An Antibody Fv Against a DUF2958 Domain-Containing Protein, Edit by Edit

The target was a DUF2958 domain-containing protein.

Target sequence, whose residues are written below without a prefix: MQLITDEIRRQLPPLYTTENTSDPVAWVKYFTPDSSWTWYAAEFDGQDTFFGLVQGLEEELGYFSLAELQQARGPSGLPIERDLHFQPTPLSQLRQRIRT

Starting design, an antibody Fv with its heavy chain marked H: and its light chain L:, each numbered sequentially: VH: EVQLQESGPSLVKPSQTLSLTCSVTGDSIRRQYWSWIRKFPGNKLEYMGYISYDGSSTYHPSLKSRISITRDTSKNQYYLQLNSVTTEDTATYYCASGLMRVWGAGTTVTVSS VL: DIVLTQSPATLSVTPGDSVSLSCRASQSVDFFLHWYQQKSHESPRLLIKYASARLSGIPSRFSGSGSGTDFTLSINSVETEDFGMYFCQQSGASPRTFGGGTKLEIK

The predicted pose of the binder on its target:
């Protein structure tokens, strides 16, 4: 499965675009089909580096790599996938899903 | 390119507070979470804790009673305070980005009378 | 706390040898196991994330494998620049913990 497409490249703004935005929009969701980790991308440098929200053990905001996601394999050997049904969503709405 | 640099005293007396600064360049401190790690003599590494993007902090349980991690977004710096130090707190202290992709050069702190 | 046990503690090799470094977790950490290199007088350098994902700029002779509790860092054809300390680190459970390290040294 392609993690990045021409449409996604057009939708994702460059790095630092949302630096002064109070509630950035996530355009893409990546997830582990055989584990519980999720990556939401809000910015992309066009090559490798995303900025966004990482949800796993704890919720983290920061940078993550396309190449690293493409290489990662979960405990059953499954690759990371892109959620094809994900709609652009403000990060504030995604953060609330982890806080029970 | 994100860069981190630790600064602070190299010698602290027992029972005093160890205070270190991490200066961050190349990114806003508000965009990530930021960690403190230390390396003891004998090459043992300990993850001490982090400050999150919203300014809240999380600490290793063994340190929780005497550690504080804070930040100053206007200076683009974050800080470590470790109270009531003993000689067992002698270590090289590192600041690092949240996923520990980028580390500072480290600063060695000796706790001695 | 999850204990990461690295073995061997020291590995003496000649450049050109291929080696494997072990990291075993006291409980499952899923695939959230990461490998660092630290040379003398330097800060740690992240090599492998998520057990098997090599960072940009890390030579292809480095590879990682494993999941759950048993993980391996492999170096195919060790070069002189590879000597130093290697640490594993887990982020599958709180608090995050490191292994005790493996020293890779010249024979």
């Amino acid at each position: 499965m392609q993690l990045i497409t021409d449409e996604i490249r057009r939708q994702l703004p460059p790095l630092y675009t949302t630096e002064n935005t109070s509630d950035p929009v996530a355009w893409v969701k990546y997830f582990t089909p055989d584990s519980s980790w999720t990556w939401y991308a809000a910015e992309f440098d066009g090559q490798d580096t995303f900025f966004g929200l990482v949800q796993g053990l704890e919720e983290e905001l920061g940078y993550f790599s396309l190449a690293e996601l493409q290489q990662a394999r979960g405990p059953s050997g499954l690759p990371i996938e892109r959620d094809l049904h994900f709609q652009p969503t403000p990060l504030s709405q995604l953060r609330q899903r982890i806080r029970t | 390119e994100v860069q981190l640099q630790e600064s602070g005293p190299s010698l602290v007396k027992p029972s005093q507070t160890l205070s270190l600064t991490c200066s961050v360049t190349g990114d806003s401190i508000r965009r990530q979470y930021w960690s403190w790690i230390r390396k003891f003599p004998g090459n043992k590494l300990e993850y001490m804790g982090y400050i999150s993007y919203d300014g809240s902090s999380t600490y290793h349980p063994s340190l929780k009673s005497r550690i504080s991690i804070t930040r100053d977004t206007s200076k683009n710096q974050y800080y470590l305070q470790l109270n009531s130090v003993t000689t067992e707190d002698t270590a090289t202290y590192y600041c690092a980005s949240g996923l520990m992709r980028v580390w500072g050069a480290g600063t060695t702190v000796t706790v001695s009378s | 706390d999850i204990v990461l046990t690295q073995s061997p503690a020291t590995l003496s090799v000649t450049p050109g040898d291929s080696v494997s470094l072990s990291c075993r977790a006291s409980q499952s950490v899923d695939f959230f196991l990461h490998w660092y290199q630290q040379k003398s007088h330097e800060s740690p350098r992240l090599l492998i994330k998520y057990a098997s994902a090599r960072l940009s700029g890390i030579p292809s002779r480095f590879s990682g494998s494993g999941s759950g509790t048993d993980f391996t860092l492999s170096i195919n054809s060790v070069e002189t620049e590879d000597f130093g300390m290697y640490f594993c680190q887990q982020s599958g459970a709180s608090p995050r913990t490191f292994g005790g390290g493996t020293k890779l040294e010249i024979k």

Every structure and every change in binding described here came out of a computational model; none of it was observed in an experiment.

1. The first round made one edit, L:G92→F, in CDR-L3. The model predicted that this variant would engage the target more strongly than the starting design did, so F92 was carried forward. The new side chain itself explained little: glycine had only grazed the target's L57, and phenylalanine did no more. The visible gain was next door, where L:R96 now rested against L57, while H:Y53 lost its hydrogen bond to E59. A large aromatic ring may have helped by settling the loop around it, but the contacts didn't show that directly.

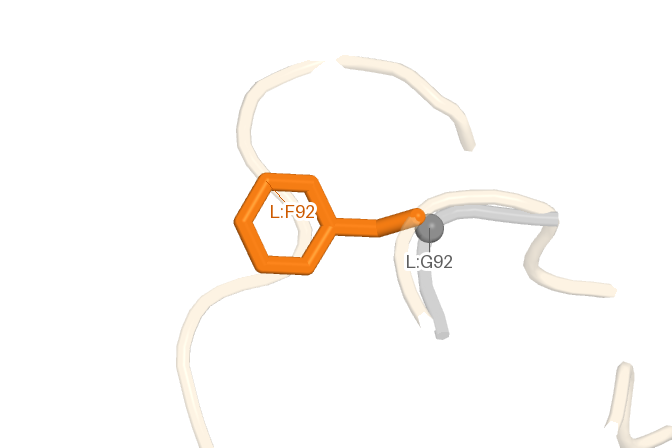
Close-up of L:G92→F, with the old side chain in gray and the new one in orange; no target residue, which would be blue, is close enough to be drawn. These views use one predicted model apiece and draw its polar contacts as dashes; some don't hold up in repeat predictions, and the text doesn't count them.

2. The next round paired H:D54→W in CDR-H2 with L:D30→H in CDR-L1. Together they were predicted to decrease the binder's affinity for the target by a large margin, and the working design stayed as it was. Before the change, H:D54 formed a salt bridge with the target's R99, and L:D30 hydrogen-bonded to S35 and lay against P75. Neither replacement could be placed with confidence. Tryptophan has no charge to offer an arginine, so the lost salt bridge was a plausible part of the cost, but the round couldn't divide the blame between the edits.

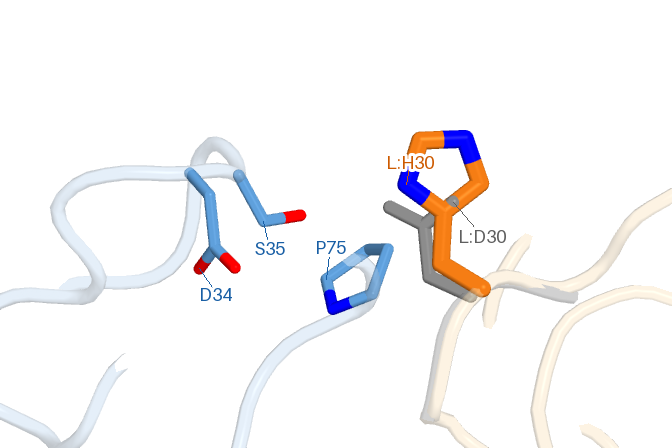
Close-up of L:D30→H beside the target's D34, S35 and P75.

3. Round three combined H:S56→Y in CDR-H2 with L:R54→T in CDR-L2. The prediction was a binder comparable to the working design, so neither edit was kept. H:S56 had hydrogen-bonded to R99; tyrosine lay against R99 instead and hydrogen-bonded to the backbone of T100. At L:54 the side chain changed but the contact didn't, because it was the binder's own backbone that hydrogen-bonded to the target's Q71. That probably explains why threonine could stand in for arginine there. Elsewhere, L:Y50 gained contact with E68 and H:Y53 lost contact with R95.

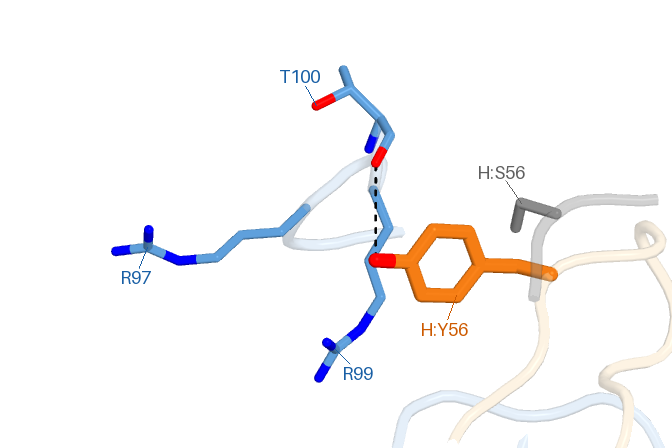
Close-up of H:S56→Y beside the target's R97, R99 and T100.

4. Two neighbors in CDR-L2 changed together in this round: L:A53→Y and L:R54→N. The variant was predicted to engage the target far less strongly than the working design did, and both edits were dropped. L:A53 had rested on the target's E68 and Q71. Tyrosine kept those contacts and added A67, so more contact at this position didn't mean better predicted binding. Asparagine at L:54 lost the backbone hydrogen bond to Q71, and L:L55 came away from E68. One inference is that the bulkier tyrosine disturbed a close fit, though asparagine may have contributed as much.

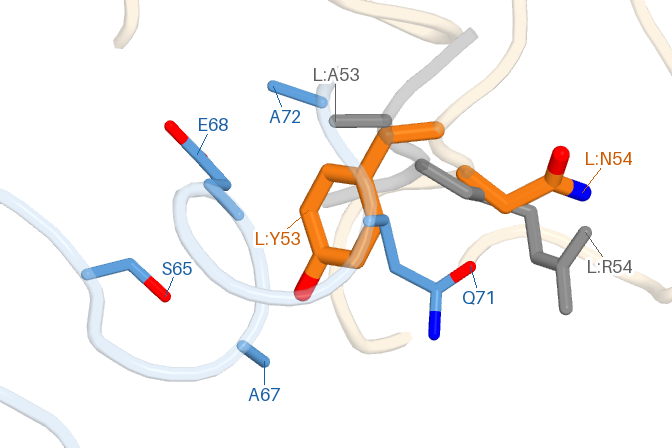
Close-up of L:A53→Y and L:R54→N beside the target's S65, A67, E68, Q71 and A72.

5. Round five returned to CDR-L3 with a single edit, L:S91→D. Within the binder, this change was predicted to increase affinity for the target, and D91 joined F92 in the working design. Serine had only brushed the target's W37 and L57. Aspartate, a little larger, settled against W37. The extra contact with that broad aromatic side chain may account for some of the gain. Nothing in the contacts showed the new negative charge pairing with a positive one on the target, so its role remained unclear.

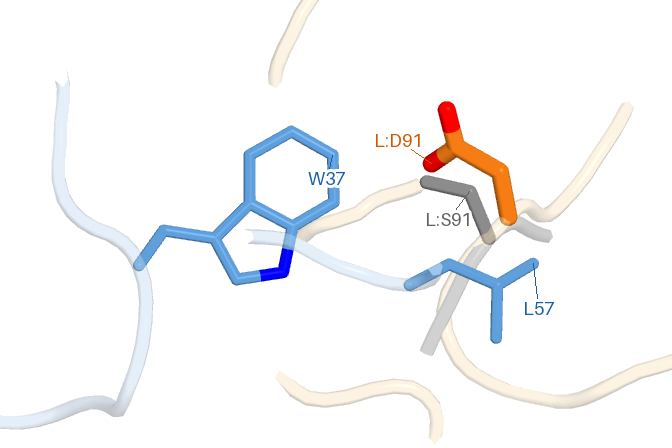
Close-up of L:S91→D beside the target's W37 and L57.

6. The edit here was L:L55→G in CDR-L2. It was predicted to be a comparable hit to the working design, and leucine stayed. L:L55 had lain against the target's E68, whereas glycine, with no side chain to speak of, barely reached it. In exchange, L:K49 moved into contact with E68. Lysine is positively charged and glutamate negatively charged, so that new contact may have made up for what leucine gave away. Leucine's greasy side chain was never an obvious partner for a charged residue in any case.

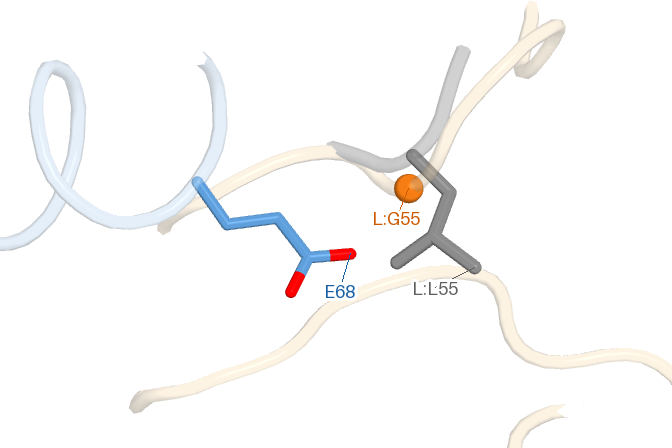
Close-up of L:L55→G beside the target's E68.

7. This round joined H:Y33→N in CDR-H1 to H:Y53→F in CDR-H2. The model expected the pair to engage the target more strongly than the working design did, and both were carried forward. N33 still touched E60, and now hydrogen-bonded to the backbone of E59 and, backbone to backbone, with L61. F53 gave up tyrosine's hydrogen bond to R95 but reached L53 as well as E60, L61 and R95. A fully nonpolar ring plausibly suited the leucines better. Nearby, H:D54 formed a salt bridge with R95, while H:S52 lost its hydrogen bond to E60. The edits came together, so neither could claim the gain.

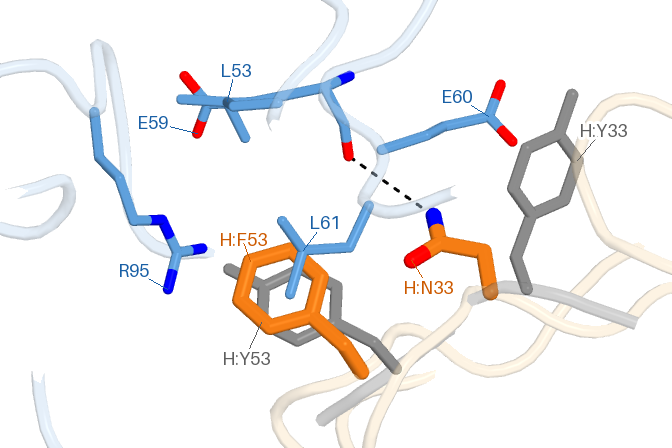
Close-up of H:Y53→F and H:Y33→N beside the target's L53, E59, E60, L61 and R95.

8. Round eight tested the new phenylalanine alone, with H:F53→M in CDR-H2. Within the binder, this was predicted to decrease affinity for the target, so F53 stayed. The contacts agreed. Phenylalanine had touched L53, E60, L61 and R95 together, and methionine held on to L61 only. Both side chains are nonpolar, so greasiness alone wasn't enough. The likelier difference was the broad, rigid ring, which could cover several neighbors at once where a slim, flexible chain didn't.

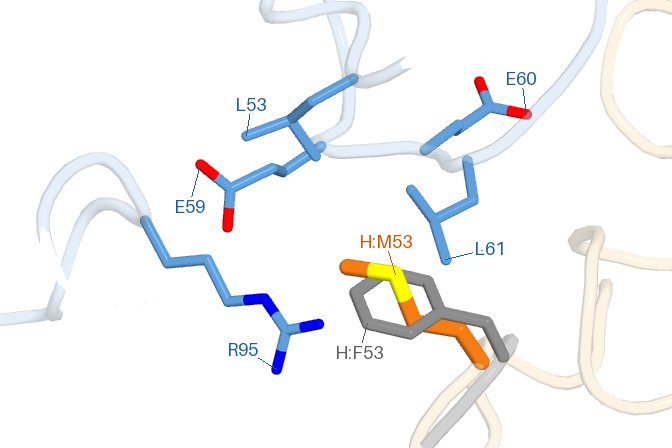
Close-up of H:F53→M beside the target's L53, E59, E60, L61 and R95.

9. Next came L:R96→S in CDR-L3. It was predicted to be a weaker hit than the working design, and arginine was retained. L:R96 had formed a salt bridge with the target's E60. Serine is short and uncharged, so it couldn't replace that pairing, and it only skimmed L57. The edit removed charge and size at the same stroke, and either loss might have mattered. This round alone couldn't say which.

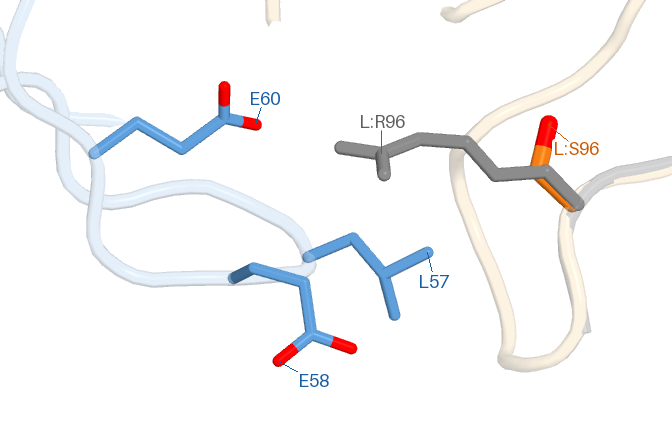
Close-up of L:R96→S beside the target's L57, E58 and E60.

10. Round ten put H:L99→F in CDR-H3 together with L:F31→L in CDR-L1. The variant was predicted to engage the target more strongly than the working design did, and both edits were adopted. F99 kept leucine's contacts with E60 and G62 and added V54, a nonpolar neighbor that a larger nonpolar ring would be expected to suit. On the light chain, L31 kept R73 and G74 but let go of T32 and P75. L:Y50 shifted from W37 toward E68, and H:N33 lost its hydrogen bond to the backbone of E59. The heavy-chain edit had the clearer contact gain, but the two weren't separated.

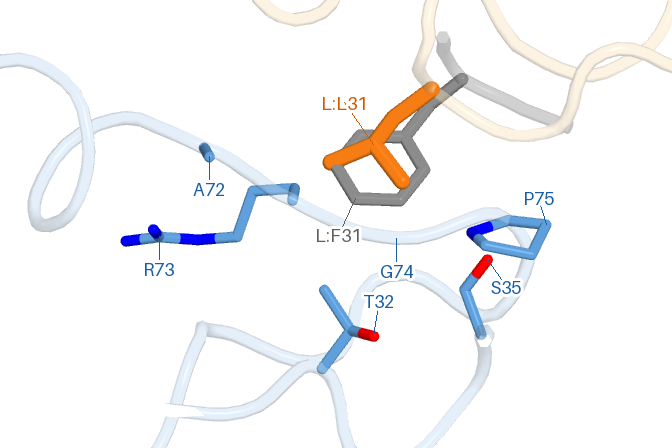
Close-up of L:F31→L beside the target's T32, S35, A72, R73, G74 and P75.

11. The edits this time were H:N33→Y in CDR-H1, restoring the original residue, and H:S56→K in CDR-H2. Together they weren't predicted to alter the binder's affinity for the target, and the working design stood. Y33 still touched E60 but lost the backbone hydrogen bond with L61. K56 merely grazed T100, as serine had grazed R97. Around them, H:S52 regained a hydrogen bond to E60, while H:D54 lost its salt bridge with R95 and H:F99 exchanged E60 and G62 for W37. Gains and losses seemed to offset each other, which left asparagine's own value at H:33 in doubt.

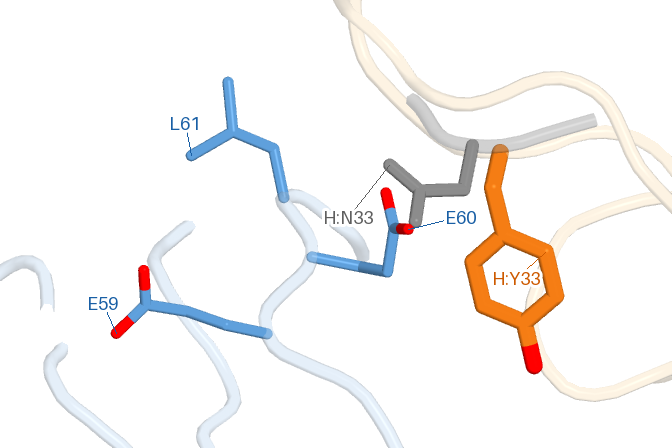
Close-up of H:N33→Y beside the target's E59, E60 and L61.

12. Position L:96 came up again, now as L:R96→L. The prediction was a comparable hit to the working design, and arginine stayed. Leucine lost the salt bridge with E60 and contact with L57, and kept no lasting hold on the target. Yet serine, which also lost the salt bridge, had been predicted to be worse. The missing charge pair therefore couldn't explain both results by itself. H:N33 did recover its hydrogen bond to the backbone of E59, and H:F99 was now in the background, but the contacts didn't settle the matter.

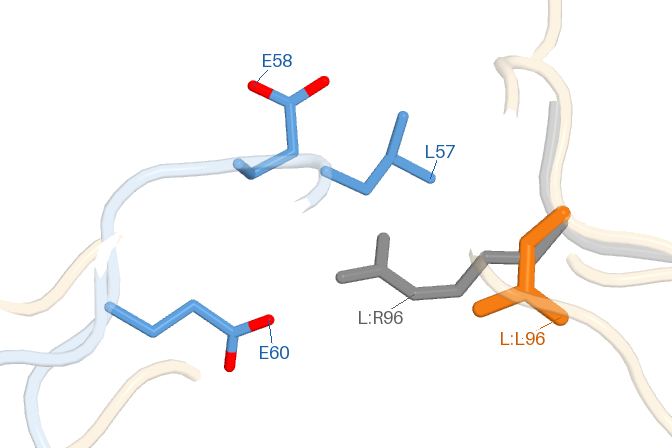
Close-up of L:R96→L beside the target's L57, E58 and E60.

13. This round changed H:Y50→F in CDR-H2 and H:R101→H in CDR-H3. The variant was predicted to engage the target about as strongly as the working design did, so neither edit was kept. F50 still lay against the target's E58 but, lacking tyrosine's hydroxyl, lost the hydrogen bond to it. H101 gave up arginine's salt bridge with E68 and only grazed Y63. H:F99 gained contact with Y63, one ring against another, which may have covered part of the loss.

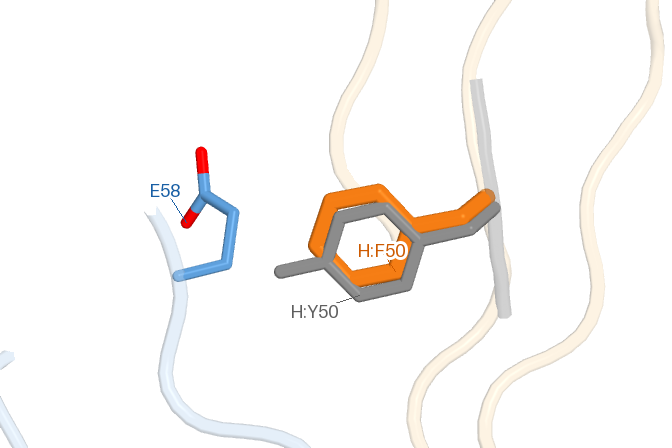
Close-up of H:Y50→F beside the target's E58.

14. Here H:F53→T in CDR-H2 was joined by H:R101→W in CDR-H3. The pair was predicted to decrease the binder's affinity for the target, and both were rejected. T53 touched only L61, having lost L53, E60 and R95. W101 swapped the salt bridge with E68 for contact with Y63. The damage spread: H:R31 left E19, H:N33 lost its backbone bond with L61, and H:D54 lost its salt bridge with R95. Threonine is small and has no ring, so H:53 was a likely source of trouble, in keeping with the methionine result, but tryptophan couldn't be cleared.

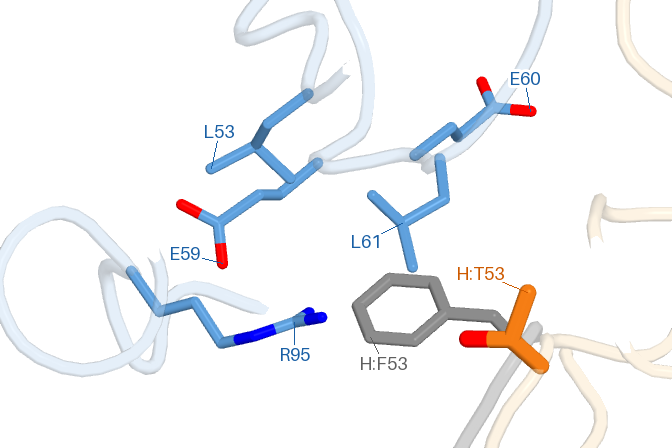
Close-up of H:F53→T beside the target's L53, E59, E60, L61 and R95.

15. Round fifteen took H:G26→F in CDR-H1 with H:S56→V in CDR-H2. It was predicted to be a comparable hit to the working design, which went on unchanged. Phenylalanine, for all its size, only brushed the target's Y16, just as glycine had. Valine at H:56 lost serine's faint touch on R97. Both positions seemed to lie at the margin of the interface, where a change of side chain had little to act on.

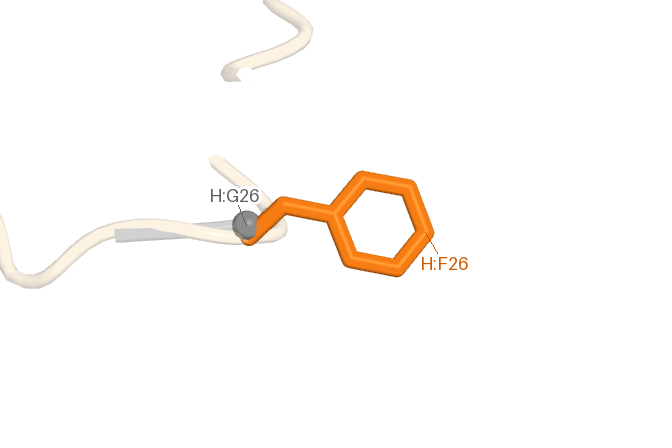
Close-up of H:G26→F, with no target residue close enough to be drawn.

16. A single edit followed in CDR-H3: H:R101→K. The variant was predicted to engage the target as strongly as the working design did, and arginine remained. Lysine kept the positive charge, yet it formed no lasting contact with the target, so the salt bridge with E68 was gone. L:Y50 picked up contact with W37. Since the prediction hardly moved, that salt bridge probably contributed little overall.

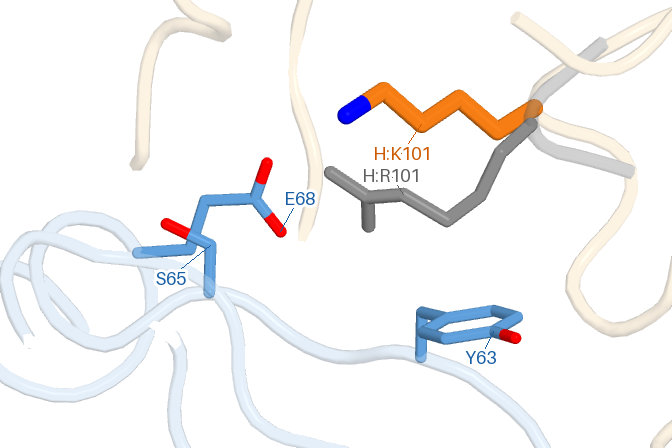
Close-up of H:R101→K beside the target's Y63, S65 and E68.

17. H:Y50→F in CDR-H2 returned, this time with L:S94→V in CDR-L3. Together they weren't predicted to alter affinity for the target, and neither was carried forward. F50 again kept its contact with E58 and lost the hydrogen bond. V94 rested against L57, where serine had only grazed it, a reasonable match of nonpolar with nonpolar. H:F99 also reached L61 and Y63, while L:Y50 traded E68 for W37. These new contacts may have balanced the missing hydrogen bond.

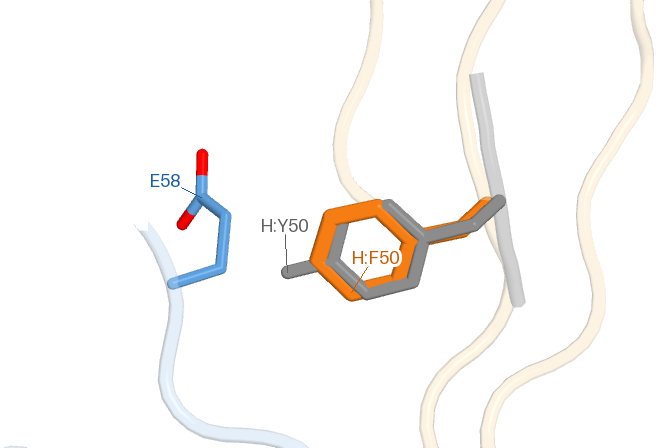
Close-up of H:Y50→F beside the target's E58.

18. This round paired H:D54→R in CDR-H2 with H:F99→M in CDR-H3. The prediction was a comparable hit to the working design, so aspartate and phenylalanine stayed. R54 reversed the charge: it lost the salt bridges with R95 and R97, formed one with E59, and sat uncomfortably near R95, positive beside positive. M99 kept phenylalanine's contacts with V54, E60 and G62, suggesting that a long nonpolar chain could also serve there. H:F53 lost contact with R95, but H:N33 and H:R101 gained hydrogen bonds to the backbones of E59 and Y63.

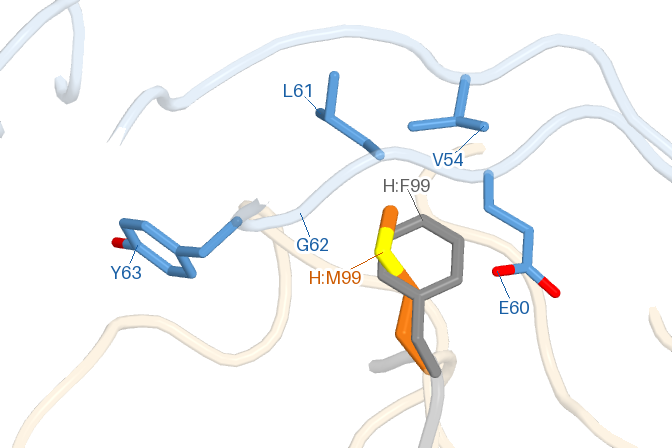
Close-up of H:F99→M beside the target's V54, E60, L61, G62 and Y63.

The overall best was the working design as it stood after round ten, carrying H:Y33→N, H:Y53→F, H:L99→F, L:F31→L, L:S91→D and L:G92→F. It was predicted to bind far more strongly than the starting design.

Final design: VH: EVQLQESGPSLVKPSQTLSLTCSVTGDSIRRQNWSWIRKFPGNKLEYMGYISFDGSSTYHPSLKSRISITRDTSKNQYYLQLNSVTTEDTATYYCASGFMRVWGAGTTVTVSS VL: DIVLTQSPATLSVTPGDSVSLSCRASQSVDLFLHWYQQKSHESPRLLIKYASARLSGIPSRFSGSGSGTDFTLSINSVETEDFGMYFCQQDFASPRTFGGGTKLEIK

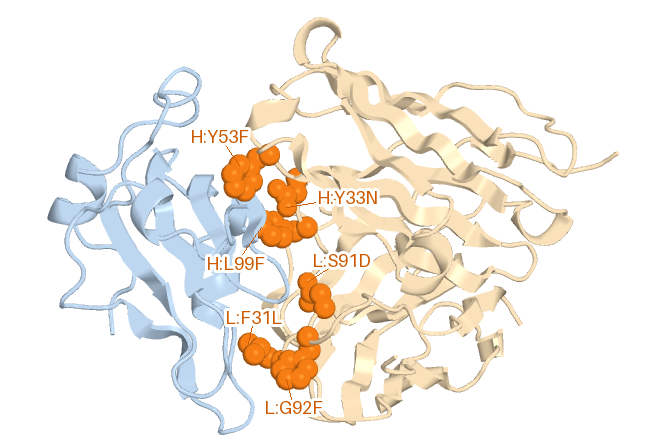
The whole final complex, with the target in pale blue, the binder in pale orange, and the side chains that differ from the start as orange spheres.

What did this target want from a binder, as far as the predictions went? Most clearly, an aromatic side chain at H:53, lying across L53, E60, L61 and R95. Phenylalanine was favored there; methionine did worse alone, and threonine did worse in company. At H:99 the predictions favored a sizable nonpolar side chain against V54, with phenylalanine adopted and methionine about as good.

In CDR-L3, aspartate at L:91 and phenylalanine at L:92 were each favored on their own, though the contacts explained the second poorly. At L:96, arginine was the safe choice, leucine was tolerated and serine was best avoided.

The small alanine at L:53 and the backbone hydrogen bond at L:54 were worth protecting, since tyrosine and asparagine together were costly there, while threonine at L:54 was tolerated. Tryptophan at H:54 with histidine at L:30 was another pairing to avoid. Aspartate at H:54 suited the target's arginines, though arginine was tolerated there alongside methionine at H:99.

Other positions were forgiving. H:26, H:50, H:56, L:55 and L:94 accepted the changes tried, some only in combination, and H:101 accepted lysine alone. H:33 held either asparagine or tyrosine without a clear preference. H:D27 and H:R31, which met Y63 and, for H:R31, E43, were never edited, so their importance was still an open question.